# Tuning a minibinder against WD repeat-containing protein 92

Target, WD repeat-containing protein 92: MSSLIGAYTTSATVVGLQFDRKSIPMNKLVATTLESKIYCFDVRTHHPKKGFAYVTEKSHDSTVWSVKHLPQNREVFMTTGGSGSLCLWKYNYPLKTVEKDSDGLSYGVAGEMNLIQNCTLTEHPITSFDWCVDKIGLAVCSSFDQSIRVLITTKLHQY

Starting minibinder: EEPNFVVFTFKELEDDDDDGDGKVSVRAQLVNAPLAEVELPVSDDEDDIDKAIEKIKKILEAAADDLDEETVKDIAKLLRIILKIILRILRKRR

In silico complex, binder last:
Amino acid sequence: MSSLIGAYTTSATVVGLQFDRKSIPMNKLVATTLESKIYCFDVRTHHPKKGFAYVTEKSHDSTVWSVKHLPQNREVFMTTGGSGSLCLWKYNYPLKTVEKDSDGLSYGVAGEMNLIQNCTLTEHPITSFDWCVDKIGLAVCSSFDQSIRVLITTKLHQY
Amino acid sequence: EEPNFVVFTFKELEDDDDDGDGKVSVRAQLVNAPLAEVELPVSDDEDDIDKAIEKIKKILEAAADDLDEETVKDIAKLLRIILKIILRILRKRR
């Protein structure tokens, strides 16, 4: 039960996790919960007392089942939820991502998670989502309504 | 301009008549836009598939005008593959 993420989320059950890229160094870890919460952790700087910098948002009004970063831009990611909705987010880094405390130790500074677009596709949970790596914005998703969905997210090159 | 979602949903339609051929619905949805739908019979007739894909391609071109012609062709090819898989599965069930 005790985990590093659990120390940051006092009553949360994490169901989704994804680093912002598949190879080191990663900048960000996004966690999603049963309680409609999304946490973006900046994993670059650990501070012994402050831990990792993070921001959080509430979304989907239900379990946030999955999170998938856009392969072409790790600052953009999609979340999917039990309410049958999709949410597209942009993480915006602050001007300075690292500061020093009075002892000269570095600590992280979190940015902002901004909703770009959303929609509700179905009354049933959307539990799986995959971006295509070859065509920006192309994806597939699944839900309990026994349908196959192909999604094209437009105008992503501007982010 | 804000991103938009163009979502193609492939779903089997229940047949009210036991003897019917069955149908597949391909519904297109844009955020805050009317639903468009293409229905086709469960068959291996390539002409029916071609007609359905041409309608879908026009919807995609209208809804996602930031895509180049090659990308639209590649997406249409993917949608054709998915449609053929669904139709083959449903044909074998009959």
């Amino acid at each position: 039960m005790s985990s590093l993420i659990g120390a940051y989320t006092t009553s949360a059950t994490v169901v989704g996790l994804q680093f912002d890229r598949k190879s080191i160094p990663m900048n960000k870890l996004v966690a999603t919960t049963l309680e409609s919460k999304i946490y973006c952790f900046d994993v670059r700087t650990h501070h012994p007392k402050k831990g990792f910098a993070y921001v959080t948002e509430k979304s989907h009004d239900s379990t946030v089942w999955s999170v998938k970063h856009l392969p072409q831009n790790r600052e953009v990611f999609m979340t999917t939820g039990g309410s049958g909705s999709l949410c597209l987010w942009k993480y915006n880094y602050p001007l300075k991502t690292v500061e020093k405390d009075s002892d000269g130790l570095s600590y992280g500074v979190a940015g902002e998670m901004n909703l770009i677009q959303n929609c509700t596709l179905t009354e049933h949970p959307i539990t799986s989502f995959d971006w295509c790596v070859d065509k920006i914005g192309l994806a597939v998703c699944s839900s309990f309504d026994q349908s196959i969905r192909v999604l094209i997210t437009t105008k992503l090159h501007q982010y | 301009e804000e991103p938009n979602f163009v979502v193609f949903t492939f779903k089997e339609l229940e047949d009210d008549d036991d003897d019917g051929d069955g149908k597949v619905s391909v519904r297109a949805q844009l955020v805050n836009a009317p639903l468009a739908e293409v229905e086709l019979p469960v068959s291996d007739d390539e002409d029916d598939i071609d007609k359905a894909i041409e309608k879908i391609k026009k919807i995609l071109e209208a809804a996602a005008d930031d895509l180049d012609e090659e990308t639209v062709k590649d997406i249409a090819k993917l949608l054709r593959i998915i449609l053929k898989i669904i139709l083959r599965i449903l044909r074998k069930r009959r």

Every structure and change in binding described here is predicted, not measured.

## Candidate 1

Problem: F8L, F10H and L67F would impair recognition of the target. True?

Solution: True, predicted recognition is greatly impaired. Phe67 gains contact with target Thr154, but binder positions 8 and 60 lose their packing against target Ile152, possibly weakening a hydrophobic patch. The starting design remains the parent, which only an improvement replaces.

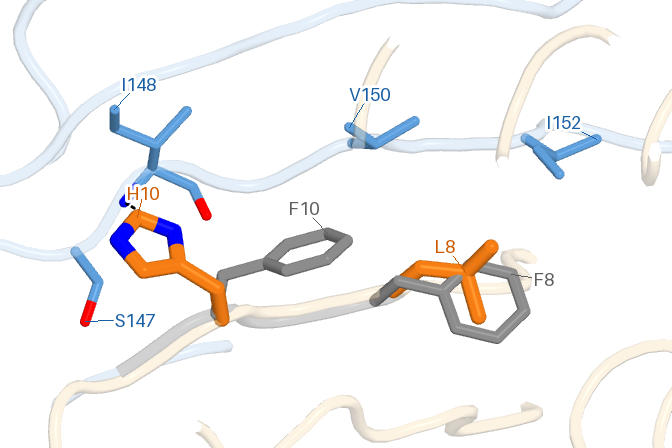
F8L and F10H near target Ile148, Val150 and Ile152, with old side chains gray, new ones orange and target residues blue. Here and below, any dashes link polar atoms that lie close in one sampled model; only those that persist from model to model count as bonds in the text.

## Candidate 2

Problem: With D66N, D74K and I75L, would you call the binder stronger or weaker?

Solution: Neither; predicted binding is comparable, so the parent stays. Lys74 loses the salt bridge to target Lys135, and Asn66 the hydrogen bond to target Lys155. New hydrophobic contacts from binder Leu78 and Ile82 may compensate.

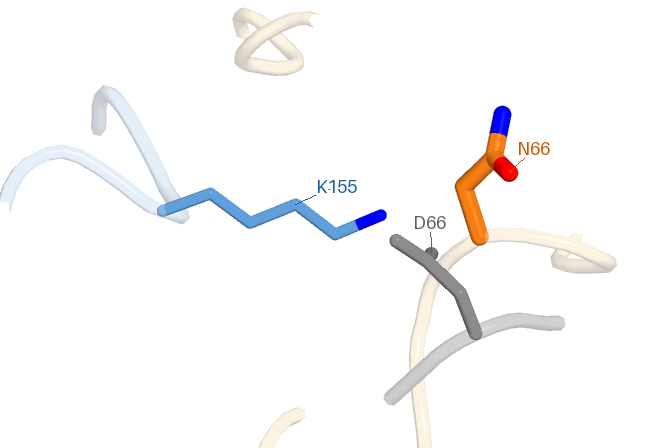
D66N near target Lys155, with the old binder laid onto the new pose.

## Candidate 3

Problem: Will K11Q and L67Y let the binder engage the target more strongly?

Solution: Yes, more strongly in the prediction, and both mutations carry forward. Binder Lys11 and Leu67 only grazed the surface. Now Gln11 and Tyr67 hydrogen-bond to the target backbone at Asp145 and Ile136 respectively, and the tyrosine rests against target Ile152. Either may help.

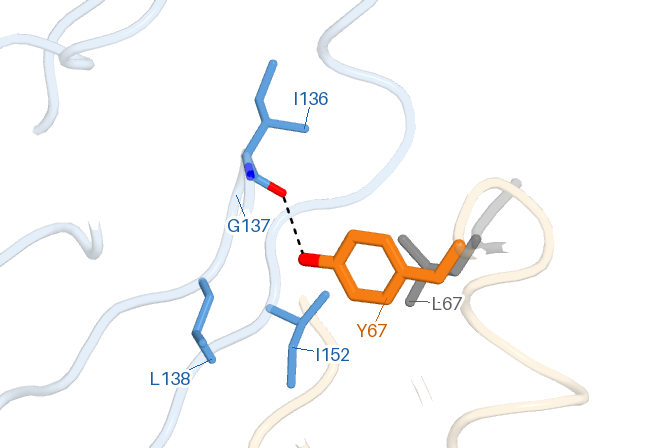
L67Y near target Ile136, Leu138 and Ile152.

## Candidate 4

Problem: Could N4Q and Q11K weaken the interaction?

Solution: Yes, they are predicted to weaken it. Gln4 preserves the backbone bonds to target Thr154, whereas Lys11 gives up the bond to target Asp145, making that reversal the likelier cause.

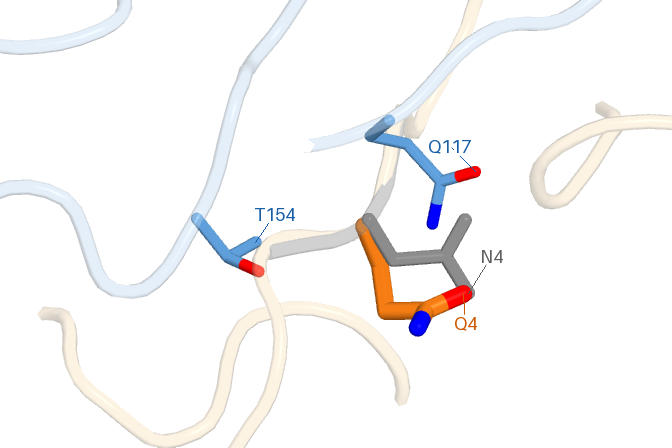
N4Q near target Gln117 and Thr154.

## Candidate 5

Problem: Does the F8P, D66E variant hold the target more tightly?

Solution: Seemingly not; its modelled grip loosens greatly, and it cannot be placed reliably. Binder Phe8 paired its backbone with target Val150. Proline lacks an amide hydrogen and plausibly disrupts that pairing, though D66E may contribute.

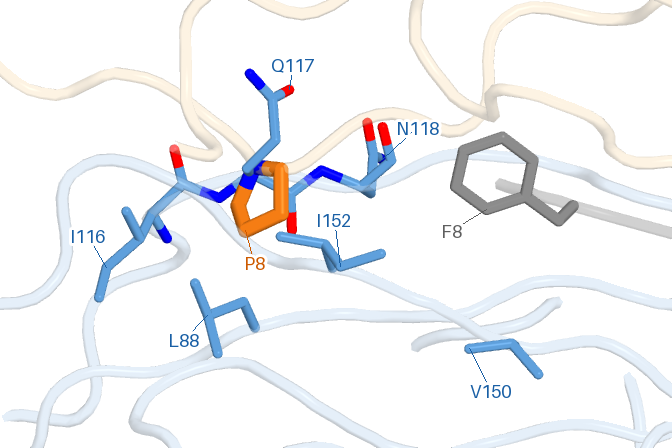
F8P near target Val150 and Ile152, with the variant laid onto the parent's pose.

## Candidate 6

Problem: Could you tell me whether the P3D, T9E, D66I variant loses or gains affinity?

Solution: It loses much of its predicted affinity, despite a salt bridge from Glu9 to target Arg149. Binder Pro3 nestled against target Leu88, Ile116 and Tyr159. Charged Asp3 abandons this hydrophobic patch, probably at a cost.

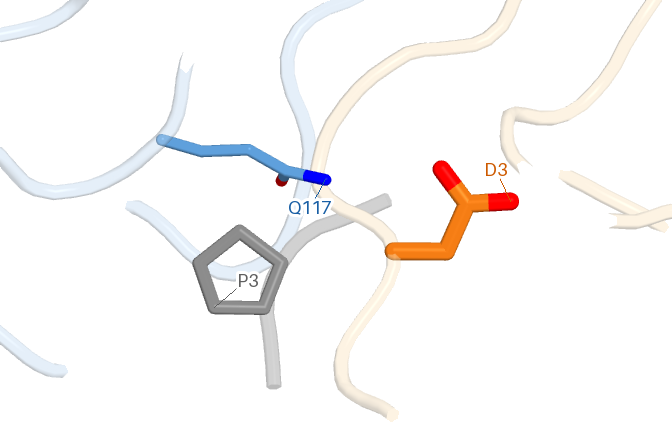
P3D near target Gln117, with the old binder laid onto the new pose.

## Candidate 7

Problem: F5Y, F10L and L79W would impair recognition. True?

Solution: True, predicted recognition suffers badly. Tyr5 gains a hydrogen bond to target Gln117 but loses target Asn118 and Leu151, while bulky Trp79 loses target Val150. The new bond may not repay the lost packing.

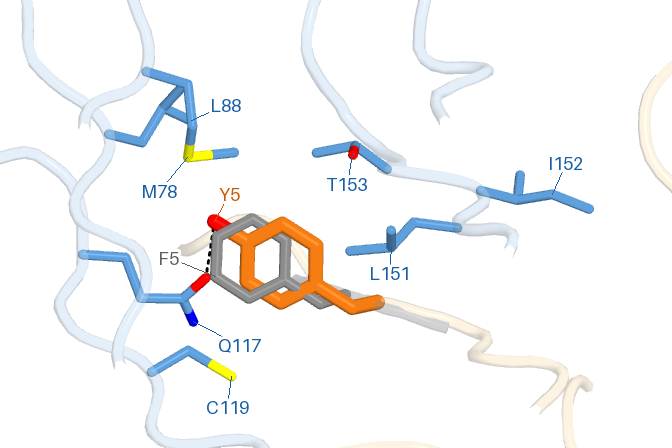
F5Y near target Met78, Gln117 and Leu151.

## Candidate 8

Problem: If E1S, N4Q and A33V were made, would the binder be stronger or weaker?

Solution: Stronger, by prediction, and this becomes the parent. The contacts offer no clear reason. Ser1 loses a salt bridge to target Lys155, Gln4 bonds as before, and Val33 makes no lasting contact. Elsewhere, binder Pro3 gains target Leu156, and Phe5 gains target Leu88.

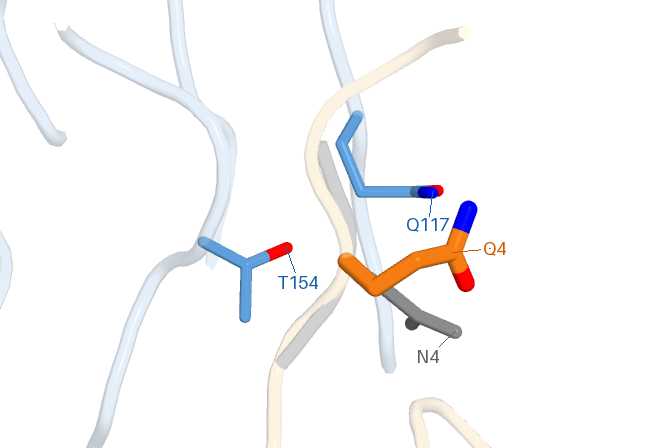
N4Q beside target Gln117 and Thr154.

## Candidate 9

Problem: Will E2L, I56L and I75V let the binder engage more strongly?

Solution: Yes, computed binding is stronger, and all three join the parent. Val75 settles against target Leu138, which the larger isoleucine only brushed, suggesting a better fit. Binder Leu2 and Leu56 make little or no contact but could help indirectly.

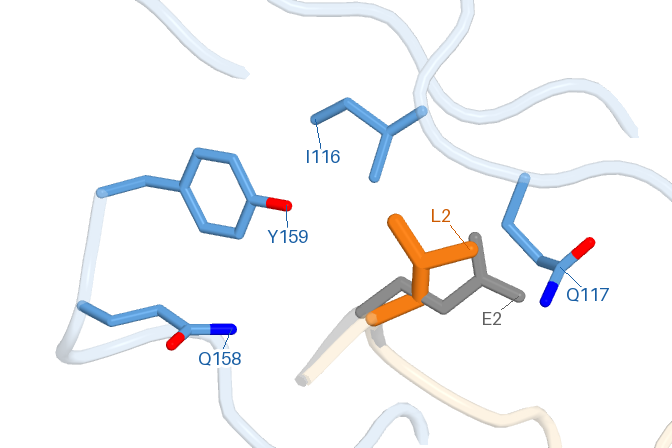
E2L near target Ile116, Gln117 and Gln158.

## Candidate 10

Problem: Could V6A and Y67L weaken the interaction?

Solution: Unlikely; it is expected to stay similar, and the parent stands. Ala6 keeps its backbone pairing with target Ile152. Leu67 forfeits tyrosine's hydrogen bonds but lies against target Ile152 and Thr154, perhaps a fair exchange. Binder Phe8 and Leu60 also lose target Ile152, without a net penalty.

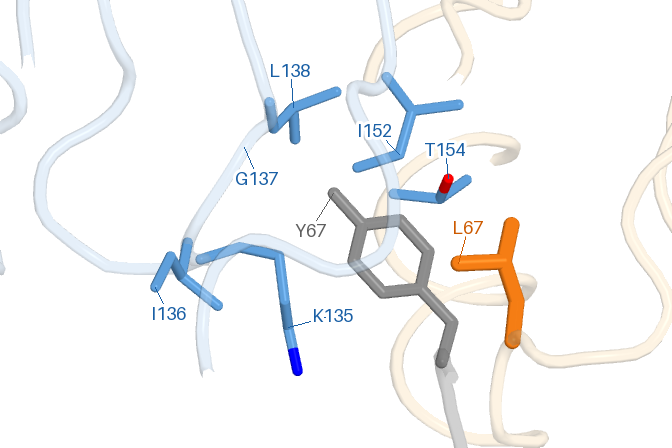
Y67L near target Ile136, Ile152 and Thr154.

## Candidate 11

Problem: Does the F10N, D74E, L78M variant hold on more tightly?

Solution: Seemingly not; its predicted grip loosens sharply, although binder Met78 touches more of the target. Glu74 loses the salt bridge to target Lys135, a loss candidate 2 tolerated. Asn10 still pairs with target Ile148, but trading an aromatic ring for a polar amide may be costly.

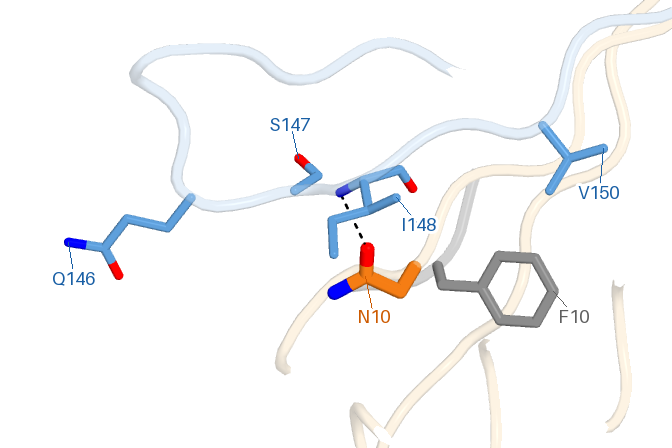
F10N near target Ser147, Ile148 and Val150.

## Candidate 12

Problem: Does the F8L, A64G variant lose or gain affinity relative to the parent?

Solution: It loses predicted affinity. Leu8 keeps its backbone bond but no longer reaches target Ile152, and binder Tyr67 loses its hydrogen bonds. Flexible Gly64 may also loosen the binder's loop.

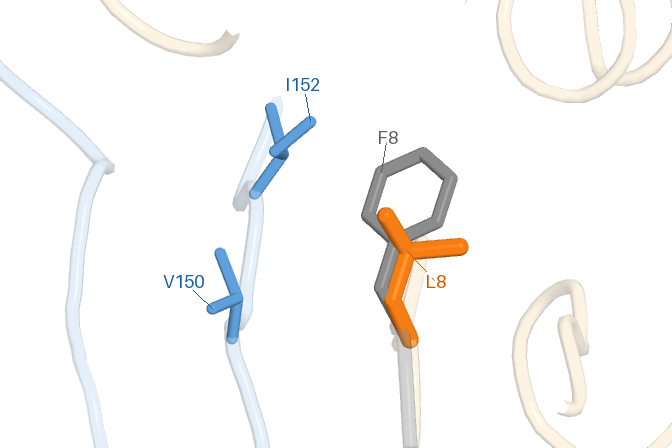
F8L near target Val150 and Ile152.

## Candidate 13

Problem: P3L, Q4E and F8Y would impair recognition. True?

Solution: True, modelled recognition is severely impaired. Leu3 trades target Tyr159 for other neighbours, Glu4 keeps its backbone bonds, and Tyr8 loses target Ile152. The added hydroxyl may suit that nonpolar surface poorly, though no mutation is isolated.

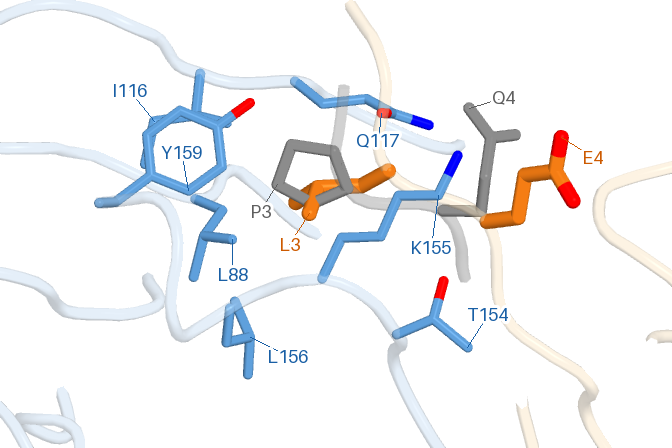
P3L and Q4E near target Leu88, Ile116, Thr154 and Tyr159.

## Candidate 14

Problem: Would you call the L2A, F5Q, I82A variant a stronger or weaker binder?

Solution: Much weaker, by prediction. Binder Phe5 spanned a broad patch including target Met78, Leu88 and Cys119, whereas polar Gln5 retains only target Leu151 and Thr153. Binder positions 2 and 82 were peripheral, so the lost ring is the likeliest cause.

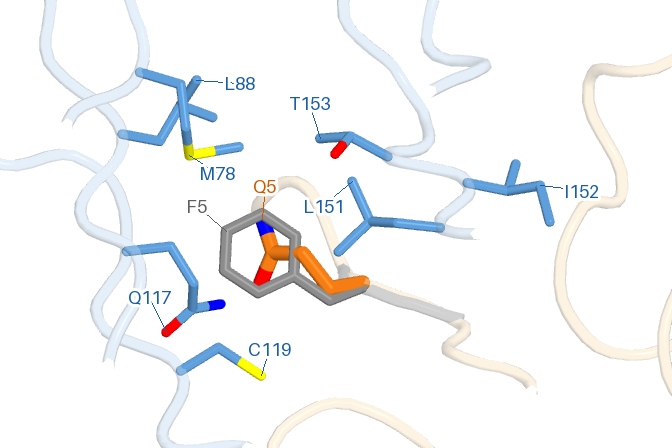
F5Q near target Met78, Leu88, Leu151 and Thr153.

## Candidate 15

Problem: Will N32T, D65N and V75Y strengthen engagement?

Solution: No, predicted engagement is far weaker. Neutral Asn65 loses the salt bridge to target Lys155. Tyr75 adds contacts but may crowd its neighbours: binder Thr71 leaves target Lys135, and Tyr67 loses its bond to target Leu138.

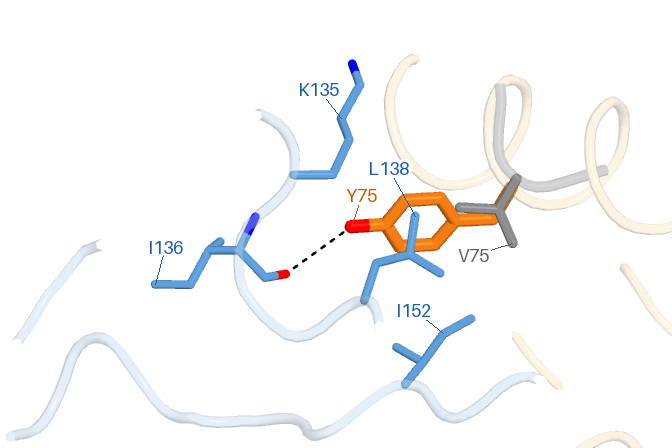
V75Y near target Lys135, Ile136, Leu138 and Ile152.

## Candidate 16

Problem: Could F8M, D65R and Y67F weaken the interaction?

Solution: Yes, a weaker interaction is expected. Met8 loses target Ile152, positive Arg65 cannot form the salt bridge to target Lys155, and Phe67 lacks the hydroxyl that bonded to the target backbone. Each may contribute.

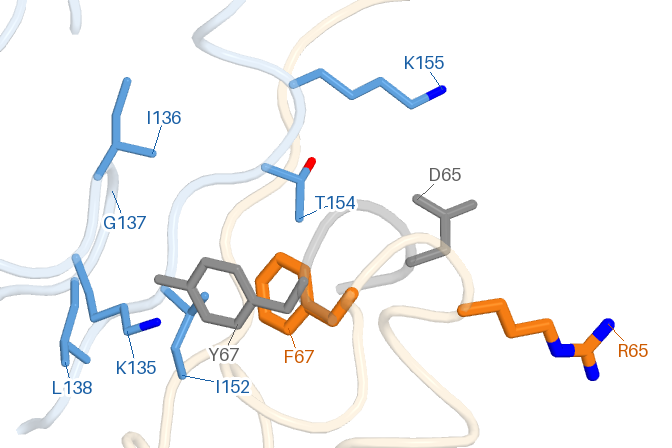
Y67F and D65R near target Ile136, Leu138, Ile152 and Lys155.

## Candidate 17

Problem: Does the Q4E, D66P, I86V variant hold on more tightly?

Solution: Seemingly not; its computed grip loosens. Binder Glu4 and Val86 behave like their predecessors, but Pro66 releases target Thr154 and Lys155. Neighbouring Tyr67 loses its hydrogen bonds too, suggesting that rigid proline reshapes the loop.

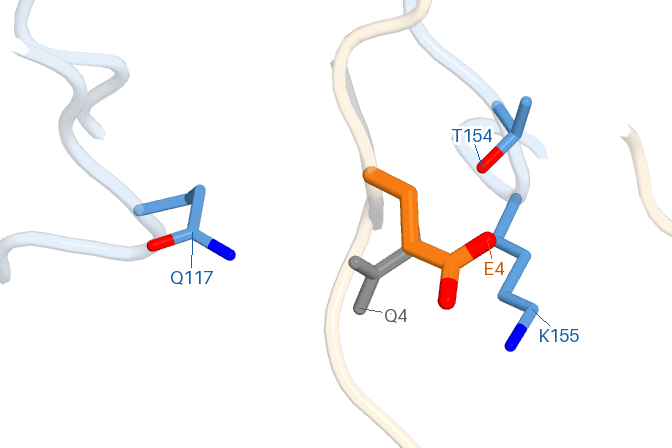
Q4E near target Gln117, Thr154 and Lys155.

## Candidate 18

Problem: Could you tell me whether the L2M, F8G, Q11R variant loses or gains affinity?

Solution: Its predicted affinity falls steeply. Arg11 loses glutamine's hydrogen bond to target Ser147. Gly8 still pairs with target Val150, but offers target Ile152 no side chain and may destabilize the binder's strand.

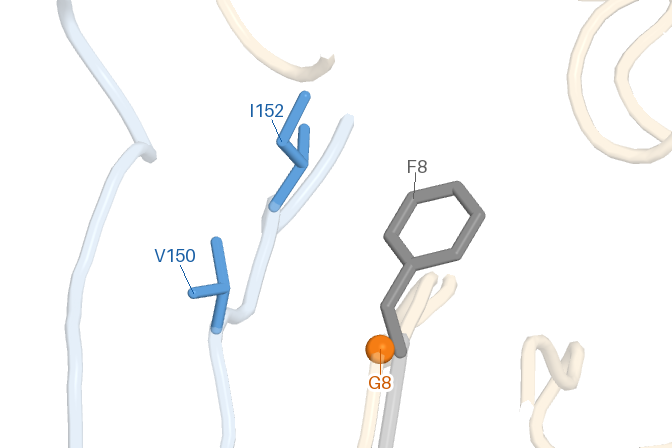
F8G near target Val150 and Ile152.

## What this target wants

The best design is candidate 9, predicted to bind far better than the start. It carries E1S, E2L, N4Q, K11Q, A33V, I56L, L67Y and I75V.

Final sequence: SLPQFVVFTFQELEDDDDDGDGKVSVRAQLVNVPLAEVELPVSDDEDDIDKAIEKLKKILEAAADDYDEETVKDVAKLLRIILKIILRILRKRR

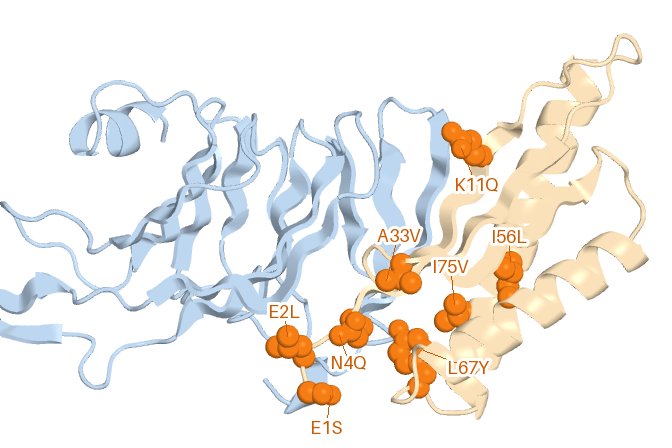
The final complex, with the target pale blue, the binder pale orange and mutated side chains as orange spheres.

The predictions favor a binder strand whose positions 4, 6, 8 and 10 pair with the target backbone at Thr154, Ile152, Val150 and Ile148. They favor Pro3 and Phe5 on the hydrophobic patch around target Leu88, phenylalanine at 8 and 10, and a neutral, hydrogen-bonding glutamine at 11. Every candidate replacing one of these five fared worse, though always alongside other mutations.

Beside the strand, they favor aspartate at 65 facing target Lys155, tyrosine or leucine at 67 against target Ile152, and compact hydrophobic side chains at 75, 78 and 79 over target Leu138 and Val150. They argue against proline at 8 or 66, glycine at 8, polar replacements at 3, 5 or 10, and bulky aromatics at 75 or 79.